The target is a carrier domain-containing protein from Paenibacillus: MNQTAMEAVIIEHVKQILPQQIEIEPTTKLLETGIDSMSFIRLVVLLEEAFNIVIEDEEILLENFTSVETIRNLIQKCLDSKQ

The starting binder is a nanobody, numbered sequentially along its chain: QVQLVESGGGLVQPGGSLRLSCAASGFTPSTGRLHHMGWFRQAPGQGLEAVAAILIGIGLTYYADSVKGRFTISRDNSKNTLYLQMNSLRAEDTAVYYCAAIGRPSRGSSVWYTYWGQGTLVTVSS

Computed backbone of the complex, before any changes:
């Protein structure tokens, strides 16, 4: 899956969990969208299911979830570690 | 074995304060998601309500609208203990309060709180 396709899937899931119709771009700062911890962990689980990956608790850090772009990088890292 | 033990409940007058504690033990990377914990409550004749939750690694929180500005969730990382500071208590806050944690997600897993404490009763009455 190329970067654009991956980002589109991530954006779809971010929009699903947000309370408002917010414009989401790959660089949009996720914490500025009003997301709370319940929605955040729901997003993590949705992404694990969507990409068939496991995101370790130690990787649930602000630097990995700043934006759609950083989430894509994390997901790619998880996919690369699968064999 | 994962265990969650609540304490700090009791009888308090309206406008008063209580601090609930939840001691967590037995968590491993394979058993549960330590970084997301929350407080739930069940009032007499009511369903279960999410009160507050925290994602510890990021520090992001959730609060039910009914408690915003009055309750504060926090965690002492050194003691693996979750807290709920409850201020300006009202009669409608009367409930059994439960500490909860999410089970370790796997392929096809949904977001469900798998681990629960036994509950601590909070009664707000004059």
């Amino acid at each position: 899956m190329n970067q654009t396709a991956m980002e589109a899937v991530i954006i779809e899931h971010v929009k699903q969990i947000l309370p408002q119709q917010i414009e989401i771009e790959p660089t949009t700062k996720l914490l500025e969208t009003g997301i709370d911890s319940m929605s955040f962990i729901r997003l993590v689980v949705l992404l694990e299911e969507a990409f068939n990956i496991v995101i370790e608790d130690e990787e649930i850090l602000l630097e990995n979830f700043t934006s759609v772009e950083t989430i894509r990088n994390l997901i790619q890292k998880c996919l690369d570690s699968k064999q | 074995q994962v265990q969650l033990v609540e304490s700090g409940g009791g009888l308090v007058q309206p406008g008063g304060s209580l601090r609930l504690s939840c001691a967590a033990s037995g968590f491993t990377p394979s058993t549960g998601r330590l970084h997301h914990m929350g407080w739930f409550r069940q009032a007499p004749g009511q369903g279960l309500e999410a009160v507050a939750a925290i994602l510890i690694g990021i520090g992001l929180t959730y609060y039910a609208d009914s408690v915003k500005g009055r309750f504060t969730i926090s965690r002492d990382n050194s003691k693996n203990t979750l807290y709920l500071q409850m201020n300006s208590l009202r009669a409608e806050d009367t409930a059994v309060y439960y500490c909860a944690a999410i089970g370790r997600p796997s392929r096809g897993s949904s977001v469900w709180y798998t681990y629960w404490g036994q509950g601590t009763l909070v009664t707000v009455s004059s």

All structures and binding outcomes described here are computed rather than measured.

Trial 1 makes L55I+Y62R in the binder's CDR2. L55 rests against target F40, while Y62 lies on target D36 and M38 and hydrogen-bonds through its backbone to S37. The pair is predicted to reduce binding sharply relative to the starting design, which remains the incumbent. No reliable bound arrangement emerges, and the loss cannot be assigned to either mutation.

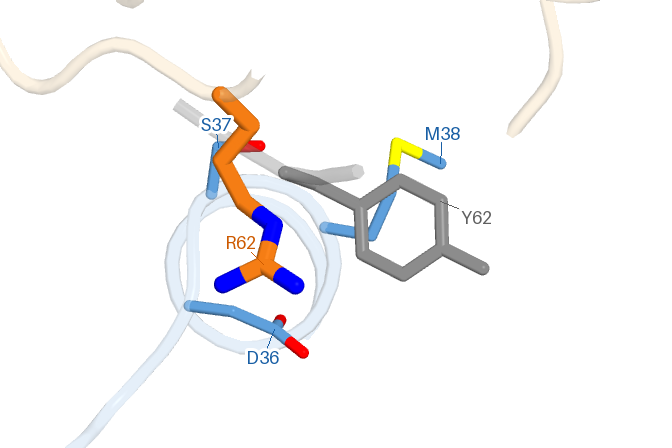
Y62R near target D36, S37 and M38, with the old side chain gray, the new one orange and target residues blue. Here and below, any dashes link polar atoms that lie close in one sampled model; the text counts only contacts that most of the models share.

Trial 2 makes I58F+R104K. In CDR2, I58 touches target F40, I60, L61 and L62; in CDR3, R104 forms a salt bridge with target D57. Predicted affinity improves, and both mutations enter the incumbent. F58 meets target L62 and F65, while K104 only grazes target V54 and D57. An aromatic ring may suit that hydrophobic patch, though this trial does not separate the two changes.

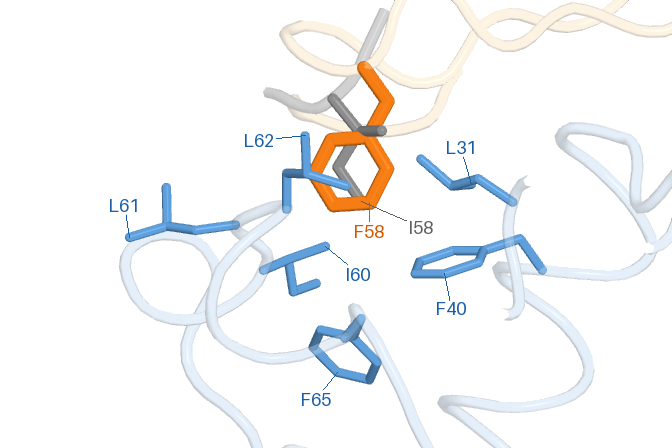
I58F among target L31, F40, I60, L61, L62 and F65.

Trial 3 makes L55F, replacing a leucine that lies against target S37 and F40. With this mutation, binding should weaken, so the incumbent stays. F55 touches target F40 and I60 and makes a backbone hydrogen bond to S37. Binder H36 and R107 also gain hydrogen bonds, to target S37 and N52 respectively. These contacts do not explain the loss, though the ring may be awkward to accommodate.

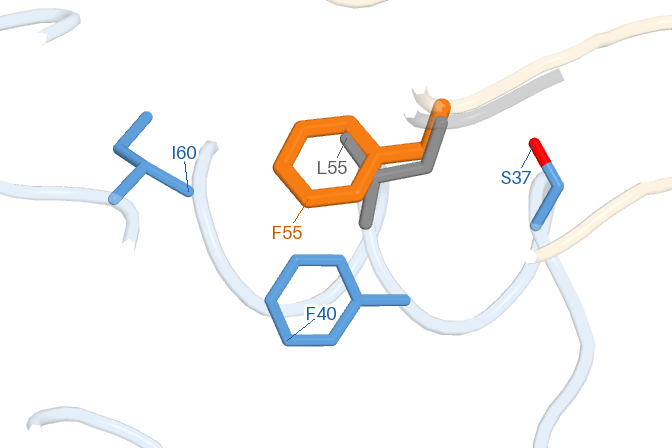
L55F beside target S37, F40 and I60.

Trial 4 makes L55N, putting a small amide in place of the same leucine on target S37 and F40. We would expect binding to be far weaker than the incumbent's, and leucine is kept. The variant cannot be placed on the target with confidence. In this sequence background, at least, the interface may depend on nonpolar contact from position 55.

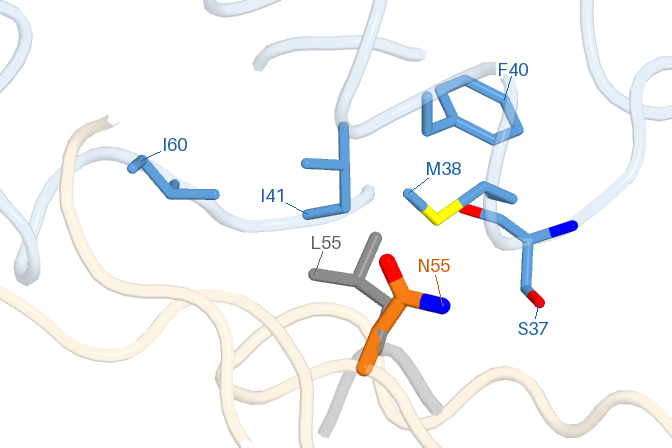
L55N with target S37, M38, F40, I41 and I60.

Trial 5 makes F58L, where the binder's ring contacts target L62 and F65. This form is predicted to perform worse than the incumbent and is set aside. L58 keeps target L62 but loses F65, suggesting that the larger ring covers this hydrophobic surface better.

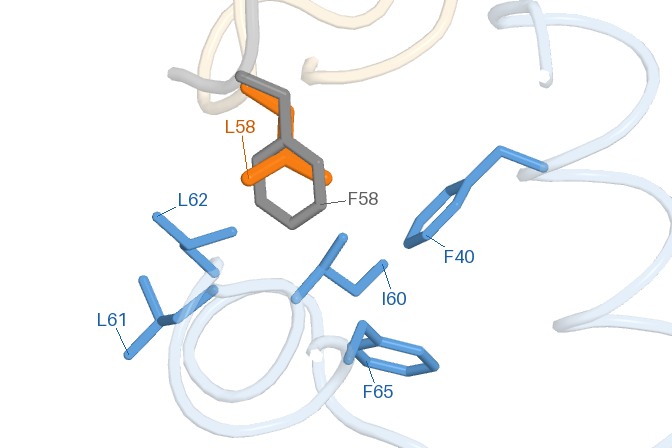
F58L near target F40, I60, L61, L62 and F65.

Trial 6 makes K104N, at a lysine that only brushes target V54 and D57. The modelled effect is to reduce binding, so lysine stays. N104 retains a faint contact with target D57, and binder H36 gains a hydrogen bond to target S37. A long, positive side chain probably suits this acidic region even without a steady salt bridge.

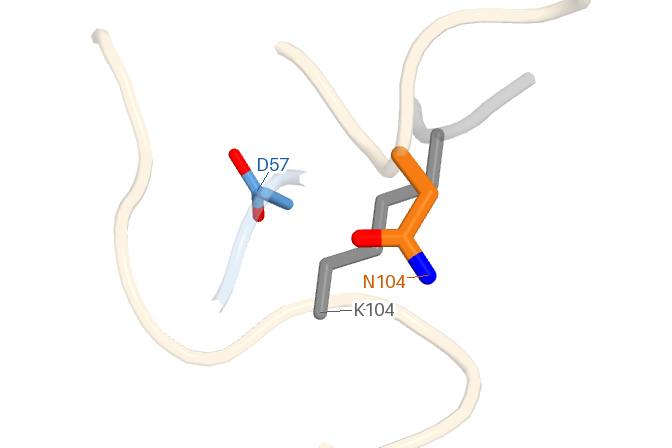
K104N beside target D57, with the old binder superimposed on the new pose.

Trial 7 makes G32L+Y62F. G32 in CDR1 has no consistent target contact, and Y62 sits on target D36 and M38. Predicted affinity diminishes, and neither mutation is kept. L32 finds no lasting partner, F62 touches target D36 and S37, and the binder shifts. Binder H35, H36 and I102 gain interactions with target D57, S37 and M38 respectively, but target S37 loses its packing with binder L60 and its backbone-to-backbone hydrogen bond with binder T61. Unseating CDR2 may outweigh the gains, and either mutation could be responsible.

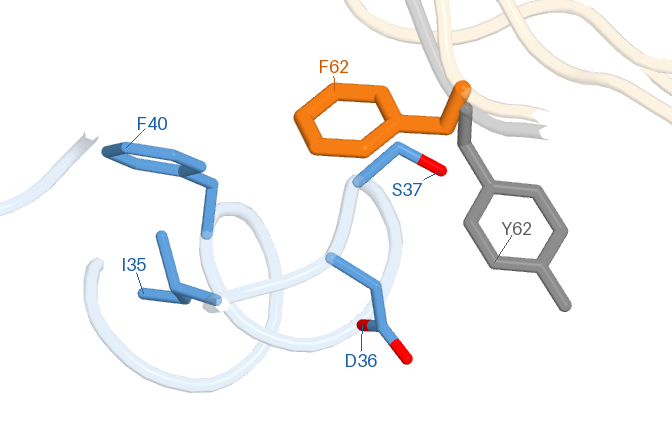
Y62F near target I35, D36, S37 and F40, with the old binder superimposed on the new pose.

Trial 8 makes L34I, at a CDR1 position without sustained target contact. With this mutation, binding should strengthen, and the variant becomes the incumbent. I34 has no sustained contact either, so the benefit is not explained directly. Branching nearer the backbone may favor a useful loop shape.

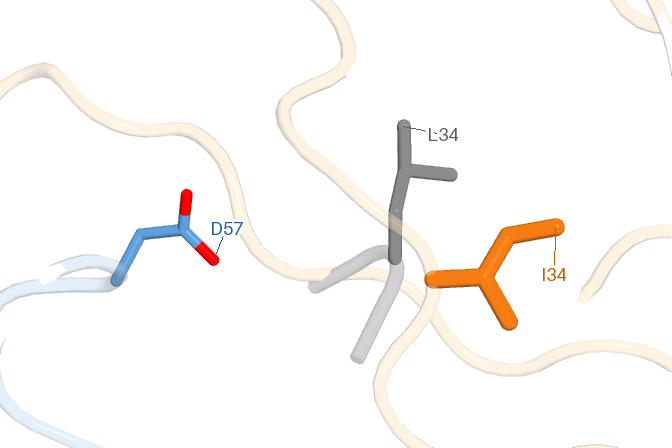
L34I with target D57.

Trial 9 makes Y62L+R107H. Y62 covers target D36 and M38, while R107 in CDR3 has no regular partner on the target. Expected binding is much weaker than the incumbent's, and the pair is dropped. No dependable bound structure is available to interpret. Losing the tyrosine's broad ring is a plausible cause, but R107H may contribute by removing positive charge.

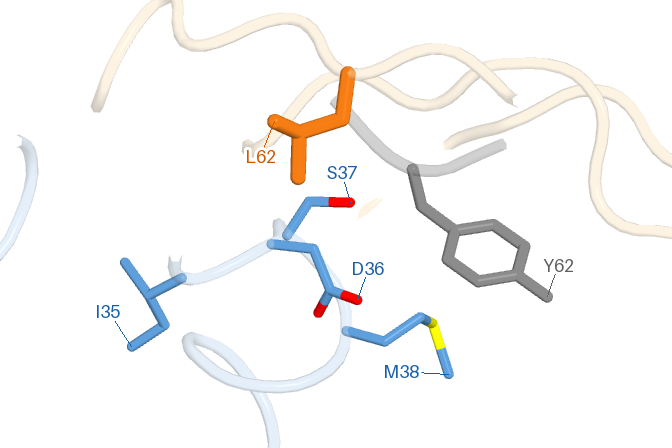
Y62L beside target I35, D36, S37 and M38.

Trial 10 makes L55F again, now with I34 present and L55 touching target F40. The variant is predicted to perform worse than the incumbent, which is retained. F55 spreads across target S37, F40, I41 and I60. As in trial 3, the ring may impose a steric cost that its wider reach does not repay.

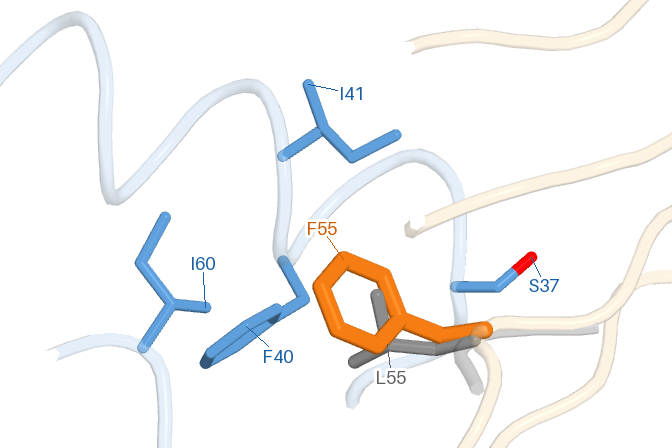
L55F among target S37, F40, I41 and I60.

Trial 11 makes P105G, at a CDR3 proline with no persistent target contact. The computed effect is to reduce binding, so proline stays. G105 skims target D57, while binder R107 gains salt bridges to target E48 and D57 and a hydrogen bond to the backbone of target I55. Glycine may make the loop more costly to order, offsetting these new interactions.

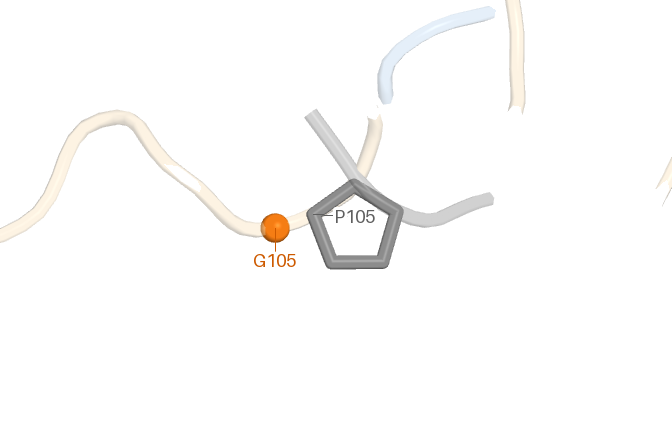
P105G, with no target residue near enough to draw.

Trial 12 makes H36L in CDR1, where histidine lies against target S37 and I41. Predicted affinity improves, and the mutation joins the incumbent. L36 keeps both contacts and adds target M38. Elsewhere, binder R107 gains a salt bridge to target E58, and binder W112 a hydrogen bond to target E48. Leucine probably matches the nonpolar methionine and isoleucine better than histidine does, and the CDR3 interactions may help too.

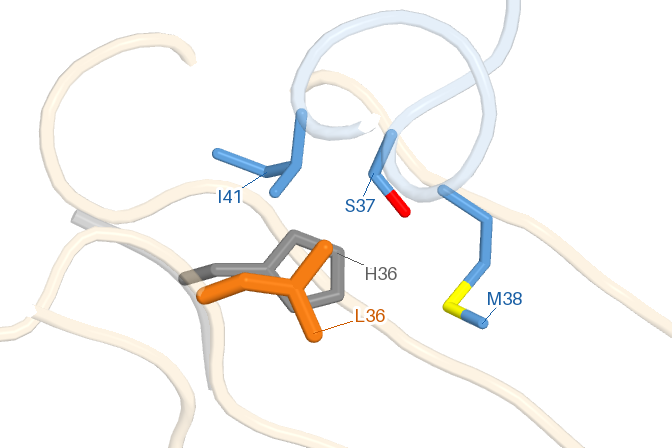
H36L beside target S37, M38 and I41.

Trial 13 makes L60Y, at a CDR2 leucine touching target L31, I35, D36 and S37. We would expect far weaker binding than the incumbent's, so leucine remains. The variant yields no convincing placement on the target. Tyrosine may be too long or too polar at its tip for this site.

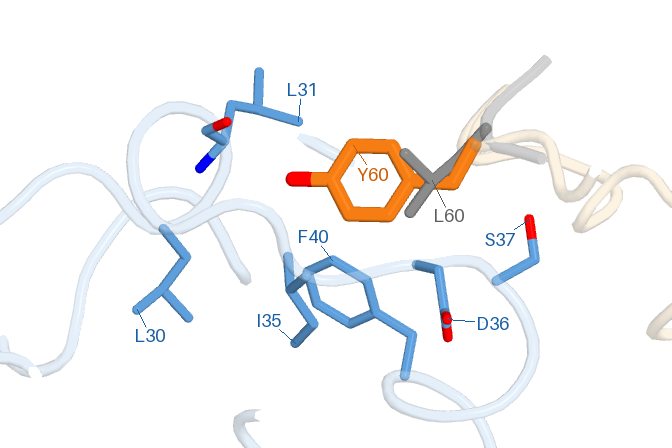
L60Y among target L30, L31, I35, D36, S37 and F40.

Trial 14 makes G108E, at a CDR3 glycine in light contact with target V54 and E56. This form is predicted to perform far worse than the incumbent and is discarded. E108 grazes only target V54. Repulsion from target E56 and its acidic neighbors is a likely reason, although the loop may also need glycine's backbone freedom.

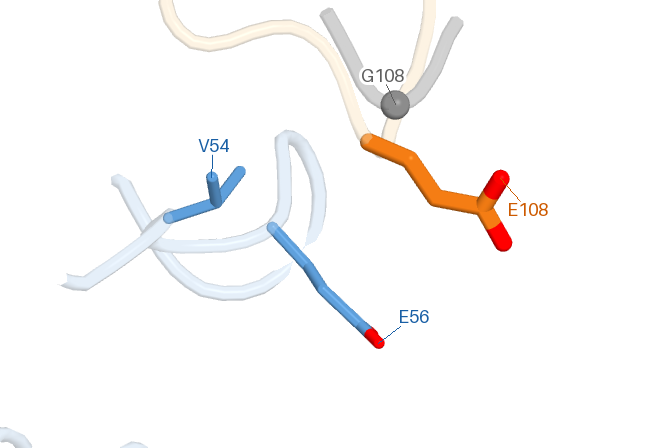
G108E near target V54 and E56.

Trial 15 makes L55N in a binder that now carries I34 and L36, with L55 against target S37, F40 and I41. The variant is predicted to perform about on a par with the incumbent, which stays. N55 touches target S37 and hydrogen-bonds to its backbone, while binder L60 loses target I35. The new bond may compensate for lost packing. The contrast with trial 4 suggests that the intervening CDR1 mutations make the interface less dependent on L55.

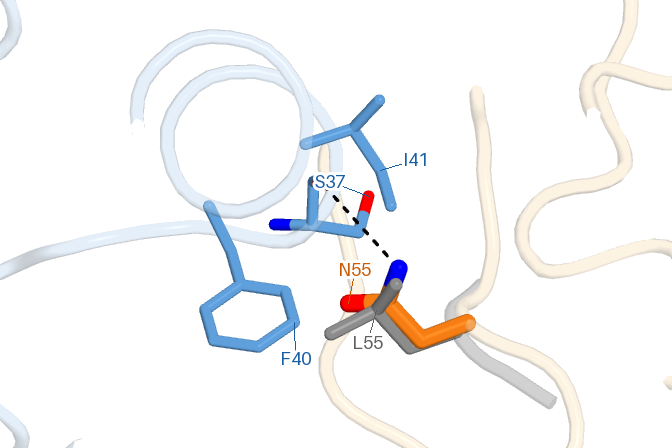
L55N beside target S37, F40 and I41.

Trial 16 makes F58I+S110G. F58 now rests on target F40, L61 and L62, and S110 in CDR3 just reaches target V54. The pair is predicted to reduce binding greatly and is not kept. I58 holds target F40 and L62 but loses L61, while G110 brushes target E48 and V54. Reduced hydrophobic coverage would agree with trial 5, but added CDR3 flexibility could also matter.

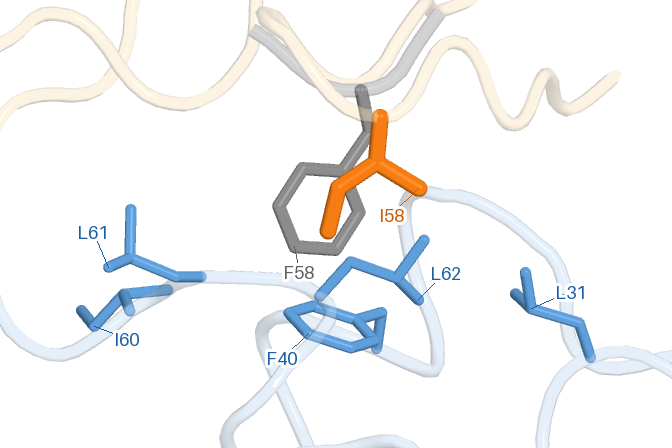
F58I among target L31, F40, I60, L61 and L62.

The best design is the incumbent from trial 12, carrying L34I+H36L+I58F+R104K. It is predicted to bind far better than the start, with moderate confidence in the modelled interface. Its sequence is: QVQLVESGGGLVQPGGSLRLSCAASGFTPSTGRIHLMGWFRQAPGQGLEAVAAILIGFGLTYYADSVKGRFTISRDNSKNTLYLQMNSLRAEDTAVYYCAAIGKPSRGSSVWYTYWGQGTLVTVSS

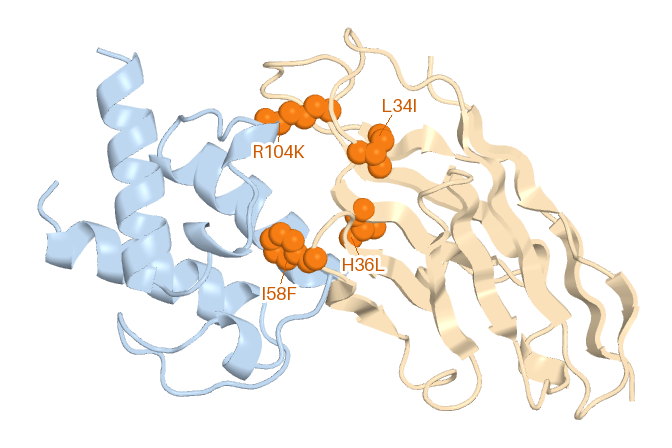
The whole final complex, with the target pale blue, the binder pale orange and the side chains changed from the start as orange spheres.

The predictions favor a binder that covers the target's hydrophobic surface with well-sized nonpolar side chains: leucine at 36 against target M38 and I41, phenylalanine at 58 against target F40, L61 and L62, and leucine at 60 against target L31 and I35. Leucine is the safest choice at 55, where asparagine is tolerated only in the later background. Binder T61 and Y62 hold target S37 through backbone hydrogen bonds. Tyrosine is worth keeping at 62, although its unfavorable replacements all come with a second mutation.

Toward the target's acidic residues, the predictions favor a positive CDR3. Binder K104 pairs with target E48 and binder R107 with target E58, while binder W112 hydrogen-bonds to target E48 and covers target I41, V44, V45 and I60. Binder I34 and P105 are also preferred, perhaps for loop shape. The binder changes to avoid are phenylalanine at 55, tyrosine at 60, a smaller aliphatic residue at 58, loss of charge at 104, glycine at 105 and glutamate at 108.